The target is a STAS/SEC14 domain-containing protein from Pseudomonadota.

Target sequence: MSATFSIDTEPELDLVRITMAGLFTSEDIKAFYEARDAAHARLTCRRNWHLTINDLRGMKIQPQESVVRFQQMLGAPEYRSRRLAFVIGRTLARSQLQRALSERGPDTRCFDSVAEAEAWLFQGAIMGSLRAAG

Starting minibinder sequence: NRREREDDDEDEEELLEALRALENGGLDEMIPILRRIIRILRRIIKRRKGSGKAVRNLRRLLNELKRLLRELIREQRRRMRRRRRRRR

A model of the two together, with the target as the first chain:
């Protein structure tokens, strides 16, 4: 099964939307890196102020070398989100992801649905906008 | 105006309470909490004068919360339909 992904930016919401599916080779991961760079270039907020939702419901269990590469990508400080939400079902893949995320702290969470993930992401956005308006 | 500040402070406290509740709730709890957040945010926006960037940002977020509420209701309905199928 080949890898697919999409990365979209909604600058008005400071939001990056990612969908990933399938099994990623090194070449797929390189293409994903390039698309992430392009998507982040469309953001208009200050560095690290953006929100990210990553829908992984279509992902297969990845080989460990690919997990390491994705962890390195998540660890890059210039791409770190204010909040990062993953959408992934309660499967072994979710357990693999949660273990890989154990060091990221409370700004990263997993959810069963896009709607639940967005509720959590926008909770932080409302608080920030309220402070700025007040 | 002291009364306007007191109303704003009360609405902000209520909003913060609802936001904390939203963070910890499951899908079924999120829907009524989000309705409450939308109502509070409407009052805050209506009370504030002008069209500054901060007020425009709040209006934009209000619109997204309304869309999000619709999506949460759709997801709740999908989960109910799945439960009905599995009872067969």
């Amino acid at each position: 099964m080949s890898a697919t992904f999409s990365i979209d930016t909604e600058p008005e919401l400071d939001l990056v939307r990612i969908t990933m599916a399938g099994l990623f080779t090194s070449e797929d991961i390189k293409a994903f890196y390039e698309a992430r760079d392009a998507a982040h270039a469309r953001l208009t907020c200050r560095r690290n102020w953006h929100l990210t939702i990553n829908d992984l419901r279509g992902m297969k269990i990845q080989p460990q070398e690919s997990v390491v590469r994705f962890q390195q990508m998540l660890g890059a400080p210039e791409y770190r989100s204010r909040r990062l939400a993953f959408v992934i079902g309660r499967t072994l893949a979710r357990s693999q992801l949660q273990r890989a995320l154990s060091e990221r702290g409370p700004d990263t969470r997993c959810f069963d649905s896009v709607a639940e993930a967005e509720a959590w992401l926008f909770q932080g956005a409302i608080m920030g906008s309220l402070r700025a308006a007040g | 105006n002291r009364r306007e500040r007191e109303d704003d402070d009360e609405d902000e406290e209520e909003l913060l309470e609802a936001l904390r509740a939203l963070e910890n709730g499951g899908l079924d709890e999120m829907i009524p909490i989000l309705r409450r957040i939308i109502r509070i945010l409407r009052r805050i926006i209506k009370r504030r004068k002008g069209s500054g960037k901060a007020v425009r940002n709040l209006r934009r977020l209000l619109n997204e919360l309304k869309r999000l509420l619709r999506e949460l209701i759709r997801e709740q309905r999908r989960r109910m339909r799945r439960r009905r199928r599995r009872r067969r």

The structures and the effect of every swap come from computer predictions, not from measurements.

We begin with Leu27→Val/Arg67→Gln/Leu72→Ala. Leu27, in the binder's second helix, rests against the target's Glu116. In the third helix, Arg67 forms a salt bridge with the target's Glu118, though it lies near the like-charged Arg17, and Leu72 covers the target's Ala115 and Glu116. The modelled interface deteriorates sharply, so the starting design remains our baseline. The mutant has no reliable docked position. Shrinking two leucines while removing a salt bridge probably strips too much from one patch, but we cannot apportion the loss.

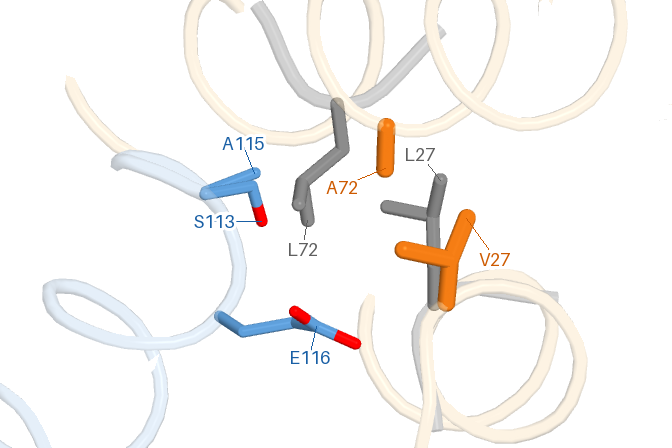
Leu27→Val and Leu72→Ala near the target's Ser113, Ala115 and Glu116, with old side chains in gray, new ones in orange and target residues in blue. In every panel, a dashed line is a polar contact in that particular model; the discussion ignores those that don't recur across predictions.

Next is Leu65→Phe, at a third-helix position touching the target's Ile126. Predicted binding is reduced, and we keep the leucine. The binder cannot be placed with confidence, so there are no contacts to interpret. The ring may be hard to accommodate among this particular set of neighbours.

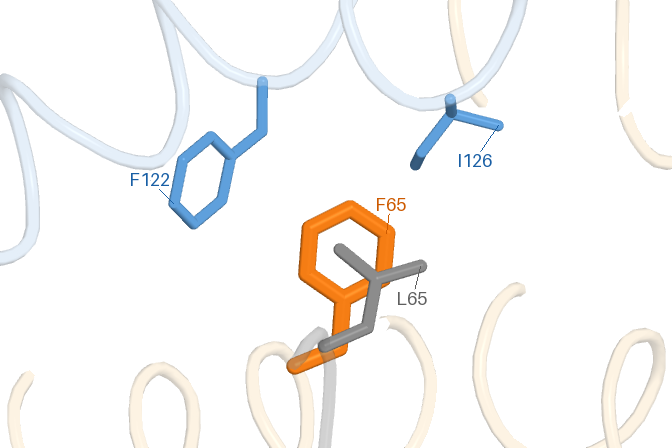
Leu65→Phe beside the target's Phe122 and Ile126.

Ala54→Leu changes a residue early in the third helix that meets the target's Ala133. Here the modelled interface improves, and Leu54 enters the baseline. The leucine keeps the same partner. An alanine facing an alanine offers little surface to bury, so the longer hydrophobic side chain probably fills the space better.

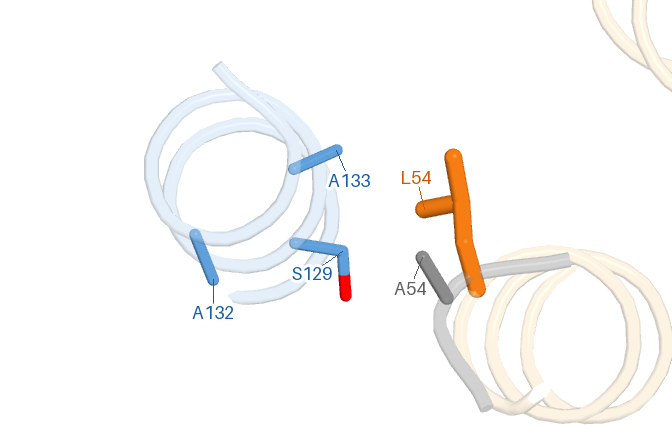
Ala54→Leu with the target's Ser129, Ala132 and Ala133.

Moving to the binder's first helix, we try Leu16→Lys, where the leucine lies against the target's Met127. This swap reduces predicted binding and is dropped. The lysine still reaches Met127. Elsewhere, the binder's Glu23 picks up the target's Trp120, while its Glu64 loses the target's Leu13. A methionine offers nothing to compensate a charge, which likely makes leucine the better partner.

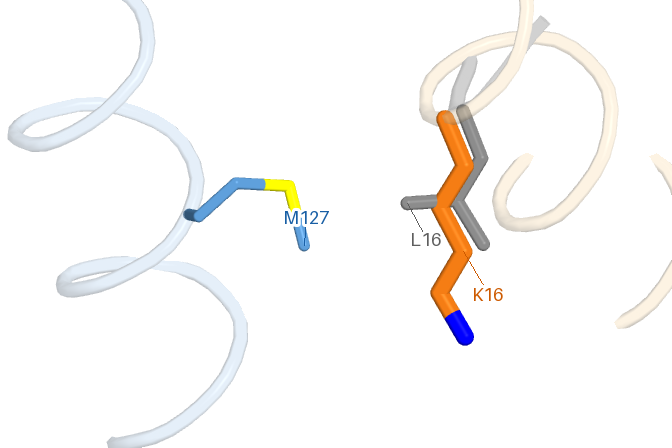
Leu16→Lys next to the target's Met127.

Now take Leu61→Phe, in the third helix, where the leucine contacts the target's Ala125 and Ile126. Predicted binding is greatly improved, and Phe61 joins Leu54 in the baseline. The ring holds both old partners and adds the target's Leu13 and Phe122. It appears to fill a hydrophobic hollow that leucine only partly occupies, linking target residues that lie far apart in sequence.

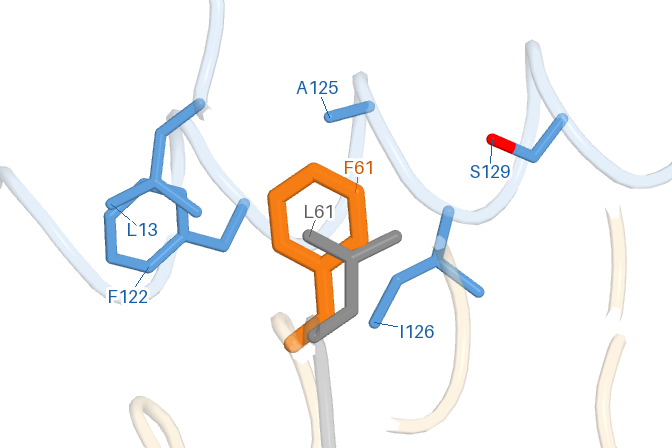
Leu61→Phe among the target's Leu13, Phe122, Ala125, Ile126 and Ser129.

One helical turn along comes Glu64→Ala. This glutamate also leans on the target's Leu13 and Phe122. Predicted binding is essentially unchanged, so the baseline keeps Glu64. Alanine retains both contacts, with small adjustments around it, including a hydrogen bond from the binder's Arg60 to the backbone of the target's Glu12. That suggests the useful part of residue 64 lies near its backbone, and the carboxylate is dispensable.

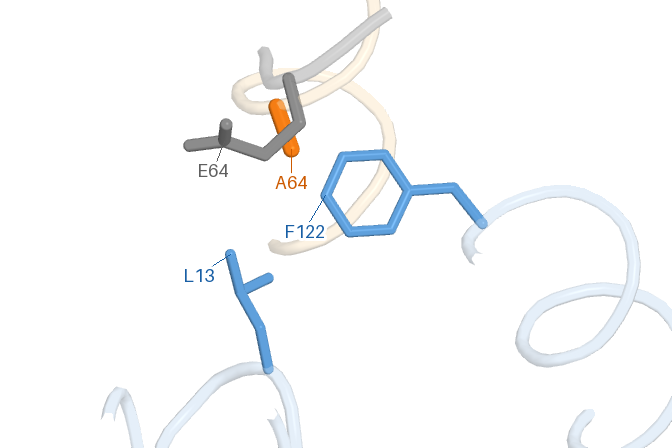
Glu64→Ala facing the target's Leu13 and Phe122.

Leu15→Ser/Glu64→Ile/Glu75→Leu spans the first and third helices. On the target, these residues touch Leu130, the Leu13 and Phe122 pair, and the loop residue Ser113, respectively. We see a large deterioration in the modelled interface and set the mutant aside. No dependable arrangement emerges. Serine gives up a leucine-to-leucine contact, and the β-branched isoleucine may sit awkwardly in the helix, but neither effect is isolated.

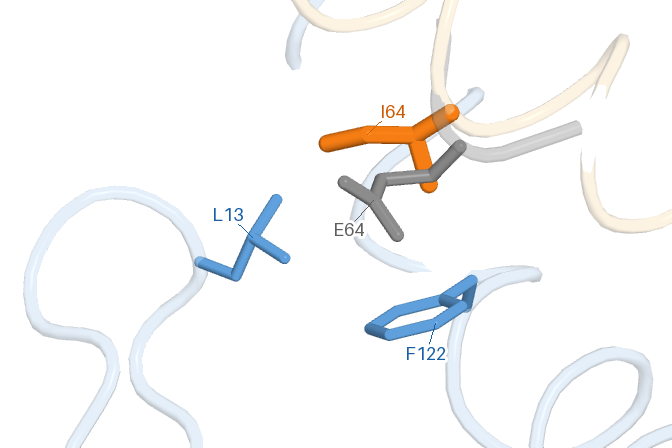
Glu64→Ile alongside the target's Leu13 and Phe122.

Consider Leu15→Lys/Arg20→Glu/Leu68→Arg. The binder's Leu15 meets the target's Leu130, its Arg20 only grazes the target's Gln123, and its Leu68 nestles among the target's Ala115, Glu118, Ala119 and Phe122. Predicted binding is much reduced, and the baseline stands. Again the docking is uncertain. Two leucines on largely nonpolar surfaces have become long, charged residues, and the cost of burying those charges is a plausible cause.

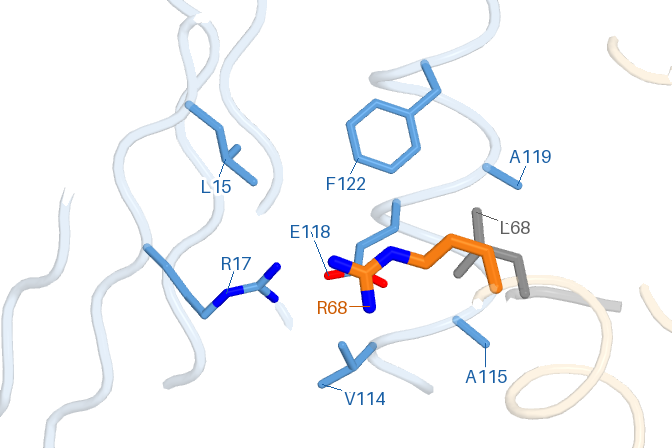
Leu68→Arg, with the mutant laid onto the earlier design's pose, near the target's Ala115, Glu118, Ala119 and Phe122.

Leu15→Tyr/Leu54→Thr/Leu68→Lys revisits those two leucines and adds Leu54, which now contacts the target's Ser129 as well as Ala133. The modelled interface deteriorates badly, and we carry none of this forward. The binder docks in a different way. Its Tyr15 lies against the target's Glu118, Ala119, Phe122 and Ile126, hydrogen bonding to the Ala119 backbone, while its Thr54 moves to the target's Phe111 and its Lys68 to Leu130. Together, the three leucines probably help specify the original orientation. Notice that a mutant can make plenty of new contacts and still fare worse.

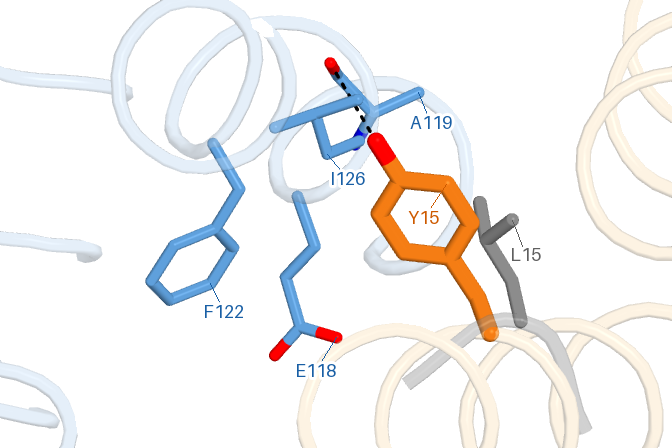
Leu15→Tyr, with the old binder laid onto the new pose, by the target's Glu118, Ala119, Phe122 and Ile126.

With Glu71→Gln we neutralize a third-helix residue that just brushes the target's Ala115. Predicted binding is sharply reduced, so Glu71 stays. The glutamine makes only glancing contact with the target's Glu118. The binder's Leu16 loses the target's Leu130, and its Leu65 gains Phe122. These small shifts do not explain so large an effect.

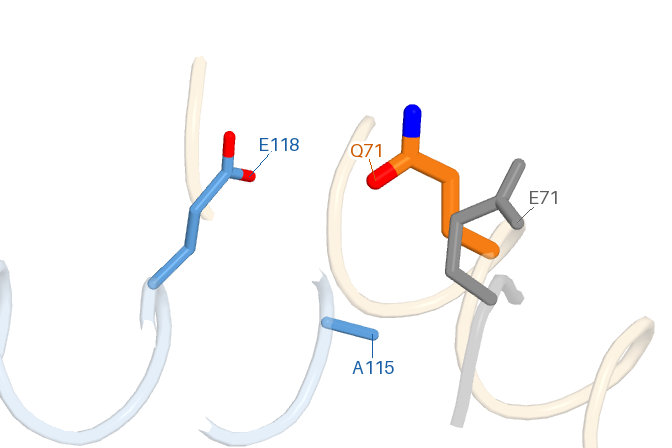
Glu71→Gln near the target's Ala115 and Glu118.

Then we have Leu15→Ile/Glu23→Asp/Phe61→Met. The binder's Leu15 sits on the target's Leu130, and its Phe61 occupies the hollow we saw earlier. Glu23, in the first helix, forms salt bridges with Arg83 and Arg109 on the target's strands, makes a backbone hydrogen bond with Arg109, and touches Gln123. The modelled interface deteriorates steeply, leaving the baseline as it is.

Ile15 keeps its partner. The shorter Asp23 retains the Arg83 bridge and the backbone bond and gains a hydrogen bond to the target's Trp120, but gives up the Arg109 bridge. Met61 no longer reaches the target's Leu13 or Phe122. Lost reach at either position could contribute.

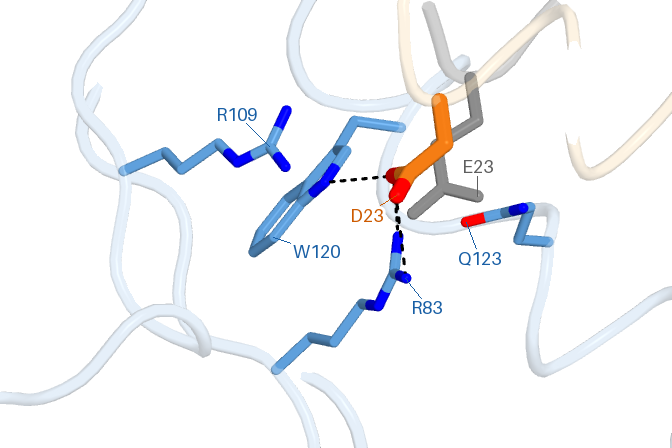
Glu23→Asp with the target's Arg83, Arg109, Trp120 and Gln123.

Farther down the third helix, Arg79→Tyr replaces the salt-bridge partner of the target's Glu116. The result is a large reduction in predicted binding, and the arginine is retained. Tyrosine finds no lasting partner on the target. Contacts also reshuffle as far away as the first helix, where Glu23 loses its backbone bond with the target's Arg109. The charge pair may therefore steady the whole binder from one end.

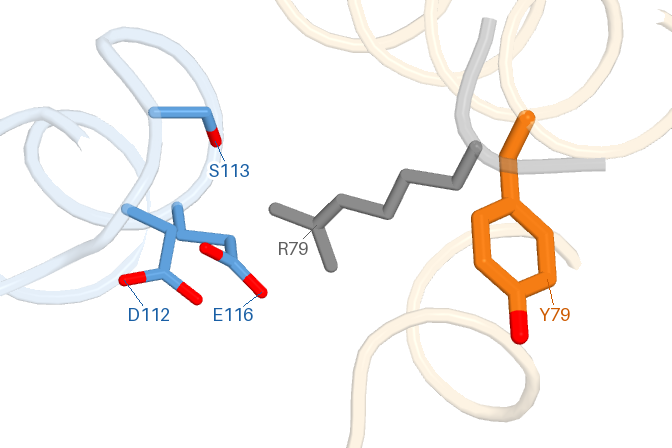
Arg79→Tyr near the target's Asp112, Ser113 and Glu116.

Glu64→Asp shortens the side chain resting on the target's Leu13 and Phe122 while preserving its charge. The modelled interface deteriorates markedly, and we stay with glutamate. Aspartate loses Phe122 and hardly reaches Leu13, and the binder's Leu16, Leu22 and Leu54 each lose a contact. Length alone cannot be the reason, since alanine is tolerated. More likely, aspartate holds its charge too close to the hydrophobic patch, and it is also a poorer helix former.

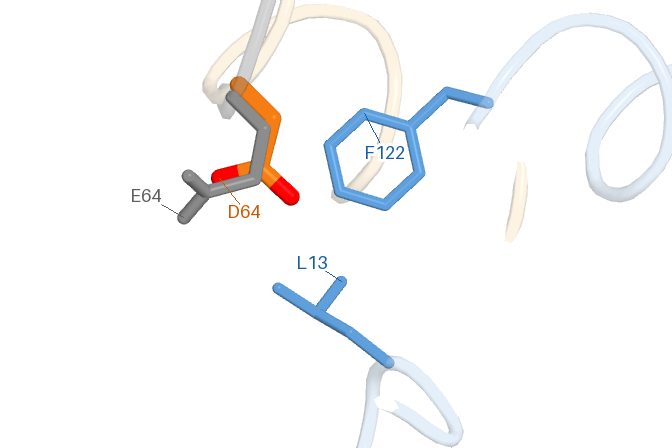
Glu64→Asp beside the target's Leu13 and Phe122.

In Glu23→Ser/Leu65→Phe/Leu68→Asn, we change the glutamate that bridges the target's Arg83 and Arg109, a leucine now only skimming the target's Phe122 and Ile126, and the leucine seated by the target's Ala115, Glu118, Ala119 and Phe122. Predicted binding is greatly reduced, and the mutant is discarded. Its position on the target is unresolved. Serine cannot form the salt bridges, and asparagine puts a polar amide on a mostly nonpolar surface, so this tells us little about Phe65 itself.

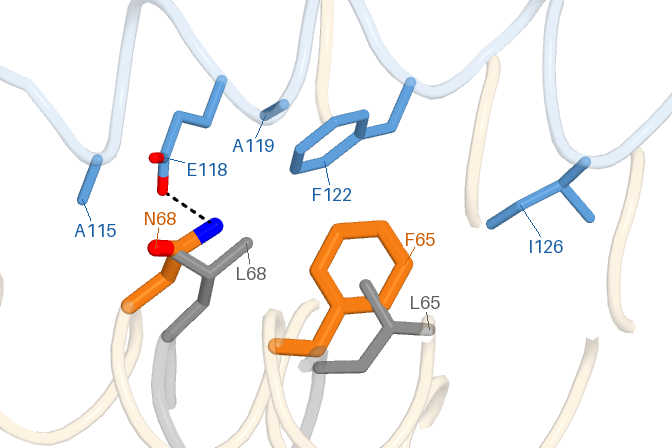
Leu68→Asn and Leu65→Phe with the target's Ala115, Glu118, Ala119, Phe122 and Ile126.

We turn to Arg20→His/Leu58→Trp/Arg79→Ser. The binder's Arg20 and Leu58 make marginal contact with the target's Gln123 and Ile126, respectively, and its Arg79 pairs with the target's Glu116. Here the modelled interface deteriorates severely, so the baseline holds. His20 reaches the target's Met127, and Trp58 lies against the target's Ser129 and Leu130, hydrogen bonding to the serine. But Ser79 has no stable partner, and the binder's Leu54 loses both Ser129 and Ala133. The bulky tryptophan may displace Leu54, and the missing salt bridge echoes what we saw with Tyr79.

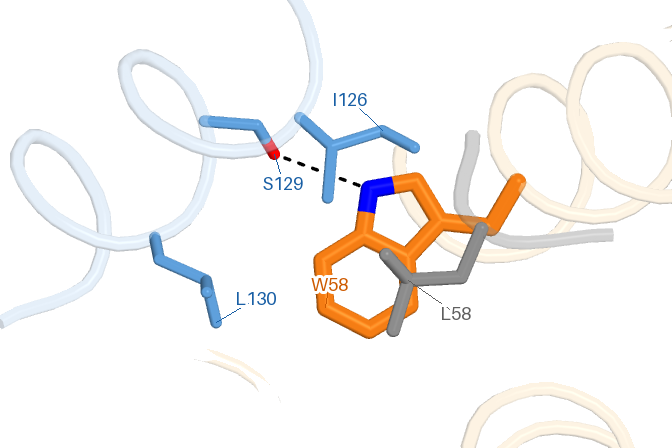
Leu58→Trp by the target's Ile126, Ser129 and Leu130.

Now for Asn24→Asp/Leu65→Phe/Leu68→Val. Asn24, in the binder's first helix, has no persistent target contact. Leu65 lightly touches the target's Phe122 and Ile126, and Leu68 sits against the target's Ala115, Glu118, Ala119 and Phe122. Predicted binding is improved, and all three swaps enter the baseline.

Asp24 still stays clear of the target. Phe65 now makes full contact with Phe122 and Ile126, and Val68 keeps all the leucine's partners. Recall that Leu65→Phe alone reduces predicted binding in the starting design. Perhaps the smaller valine makes room for the ring while remaining hydrophobic, or Phe61 changes its surroundings. No mutant separates these possibilities or rules out a part for Asp24.

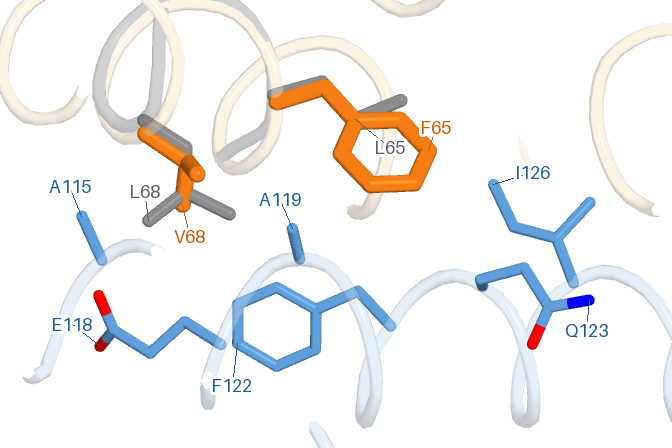
Leu68→Val and Leu65→Phe against the target's Ala115, Glu118, Ala119, Phe122, Gln123 and Ile126.

Glu64→Gln removes the charge, but keeps the length, of the residue touching the target's Leu13 and Phe122. The modelled interface holds about level, and Glu64 remains. Glutamine preserves both contacts, and the binder's Met30 gains one with the target's Ala119. As with alanine, the negative charge seems unnecessary.

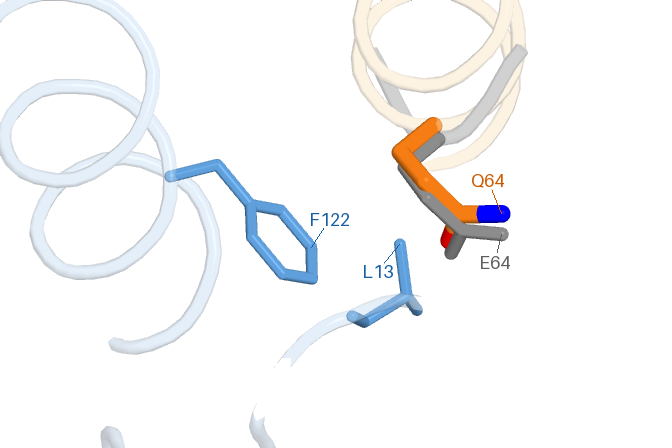
Glu64→Gln next to the target's Leu13 and Phe122.

Asn57→Arg lengthens a third-helix residue that makes slight contact with the target's Ser129. Predicted binding is effectively unchanged, so we keep the asparagine. The arginine hydrogen bonds to Ser129 and forms a salt bridge with the target's Asp14, but it also approaches the target's Arg82. Attraction and repulsion may roughly cancel.

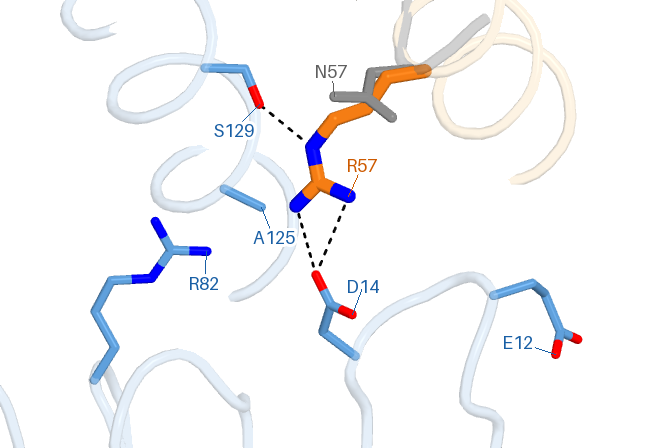
Asn57→Arg among the target's Glu12, Asp14, Arg82, Ala125 and Ser129.

Our best design, then, carries Asn24→Asp/Ala54→Leu/Leu61→Phe/Leu65→Phe/Leu68→Val. Its interface is confidently modelled, and its predicted binding is greatly improved over the start.

Final sequence: NRREREDDDEDEEELLEALRALEDGGLDEMIPILRRIIRILRRIIKRRKGSGKLVRNLRRFLNEFKRVLRELIREQRRRMRRRRRRRR

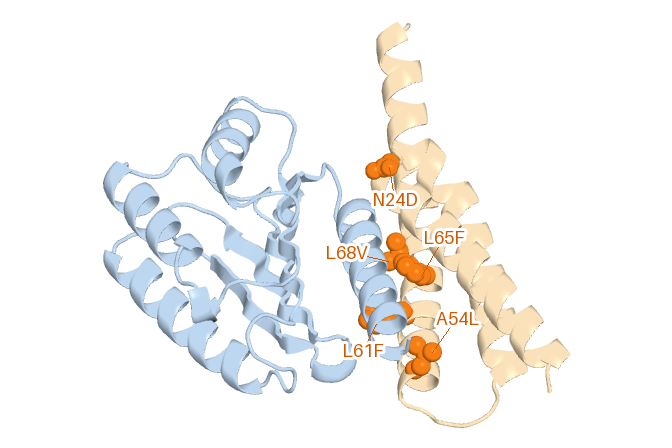
The whole final complex, with the target in pale blue, the binder in pale orange and the side chains that differ from the start as orange spheres.

So what does this target want? The predictions favor hydrophobic coverage of its helical surface from Ala115 to Ala133. At the centre, the binder's Phe61 spans the target's Leu13, Phe122, Ala125 and Ile126, giving the largest gain from a single swap. Phe65 is favored beside it in the company of Val68 and Asp24, and leucine is preferred to alanine at binder position 54. The first helix completes the surface, with leucines at 15, 16 and 19 covering the target's Ile126, Met127 and Leu130.

Around that core, the predictions favor keeping the binder's Glu23 opposite the target's Arg83 and Arg109, and its Arg79 opposite the target's Glu116. They also favor Glu71, for reasons the contacts do not reveal. Binder position 64 accepts glutamate, glutamine or alanine, and an added salt bridge from position 57 brings no clear gain.

They argue against aspartate at 64, lysine at 16 and loss of the arginine at 79. Charged or polar residues at 15 and 68 also look unfavorable, though that evidence comes only from combined swaps.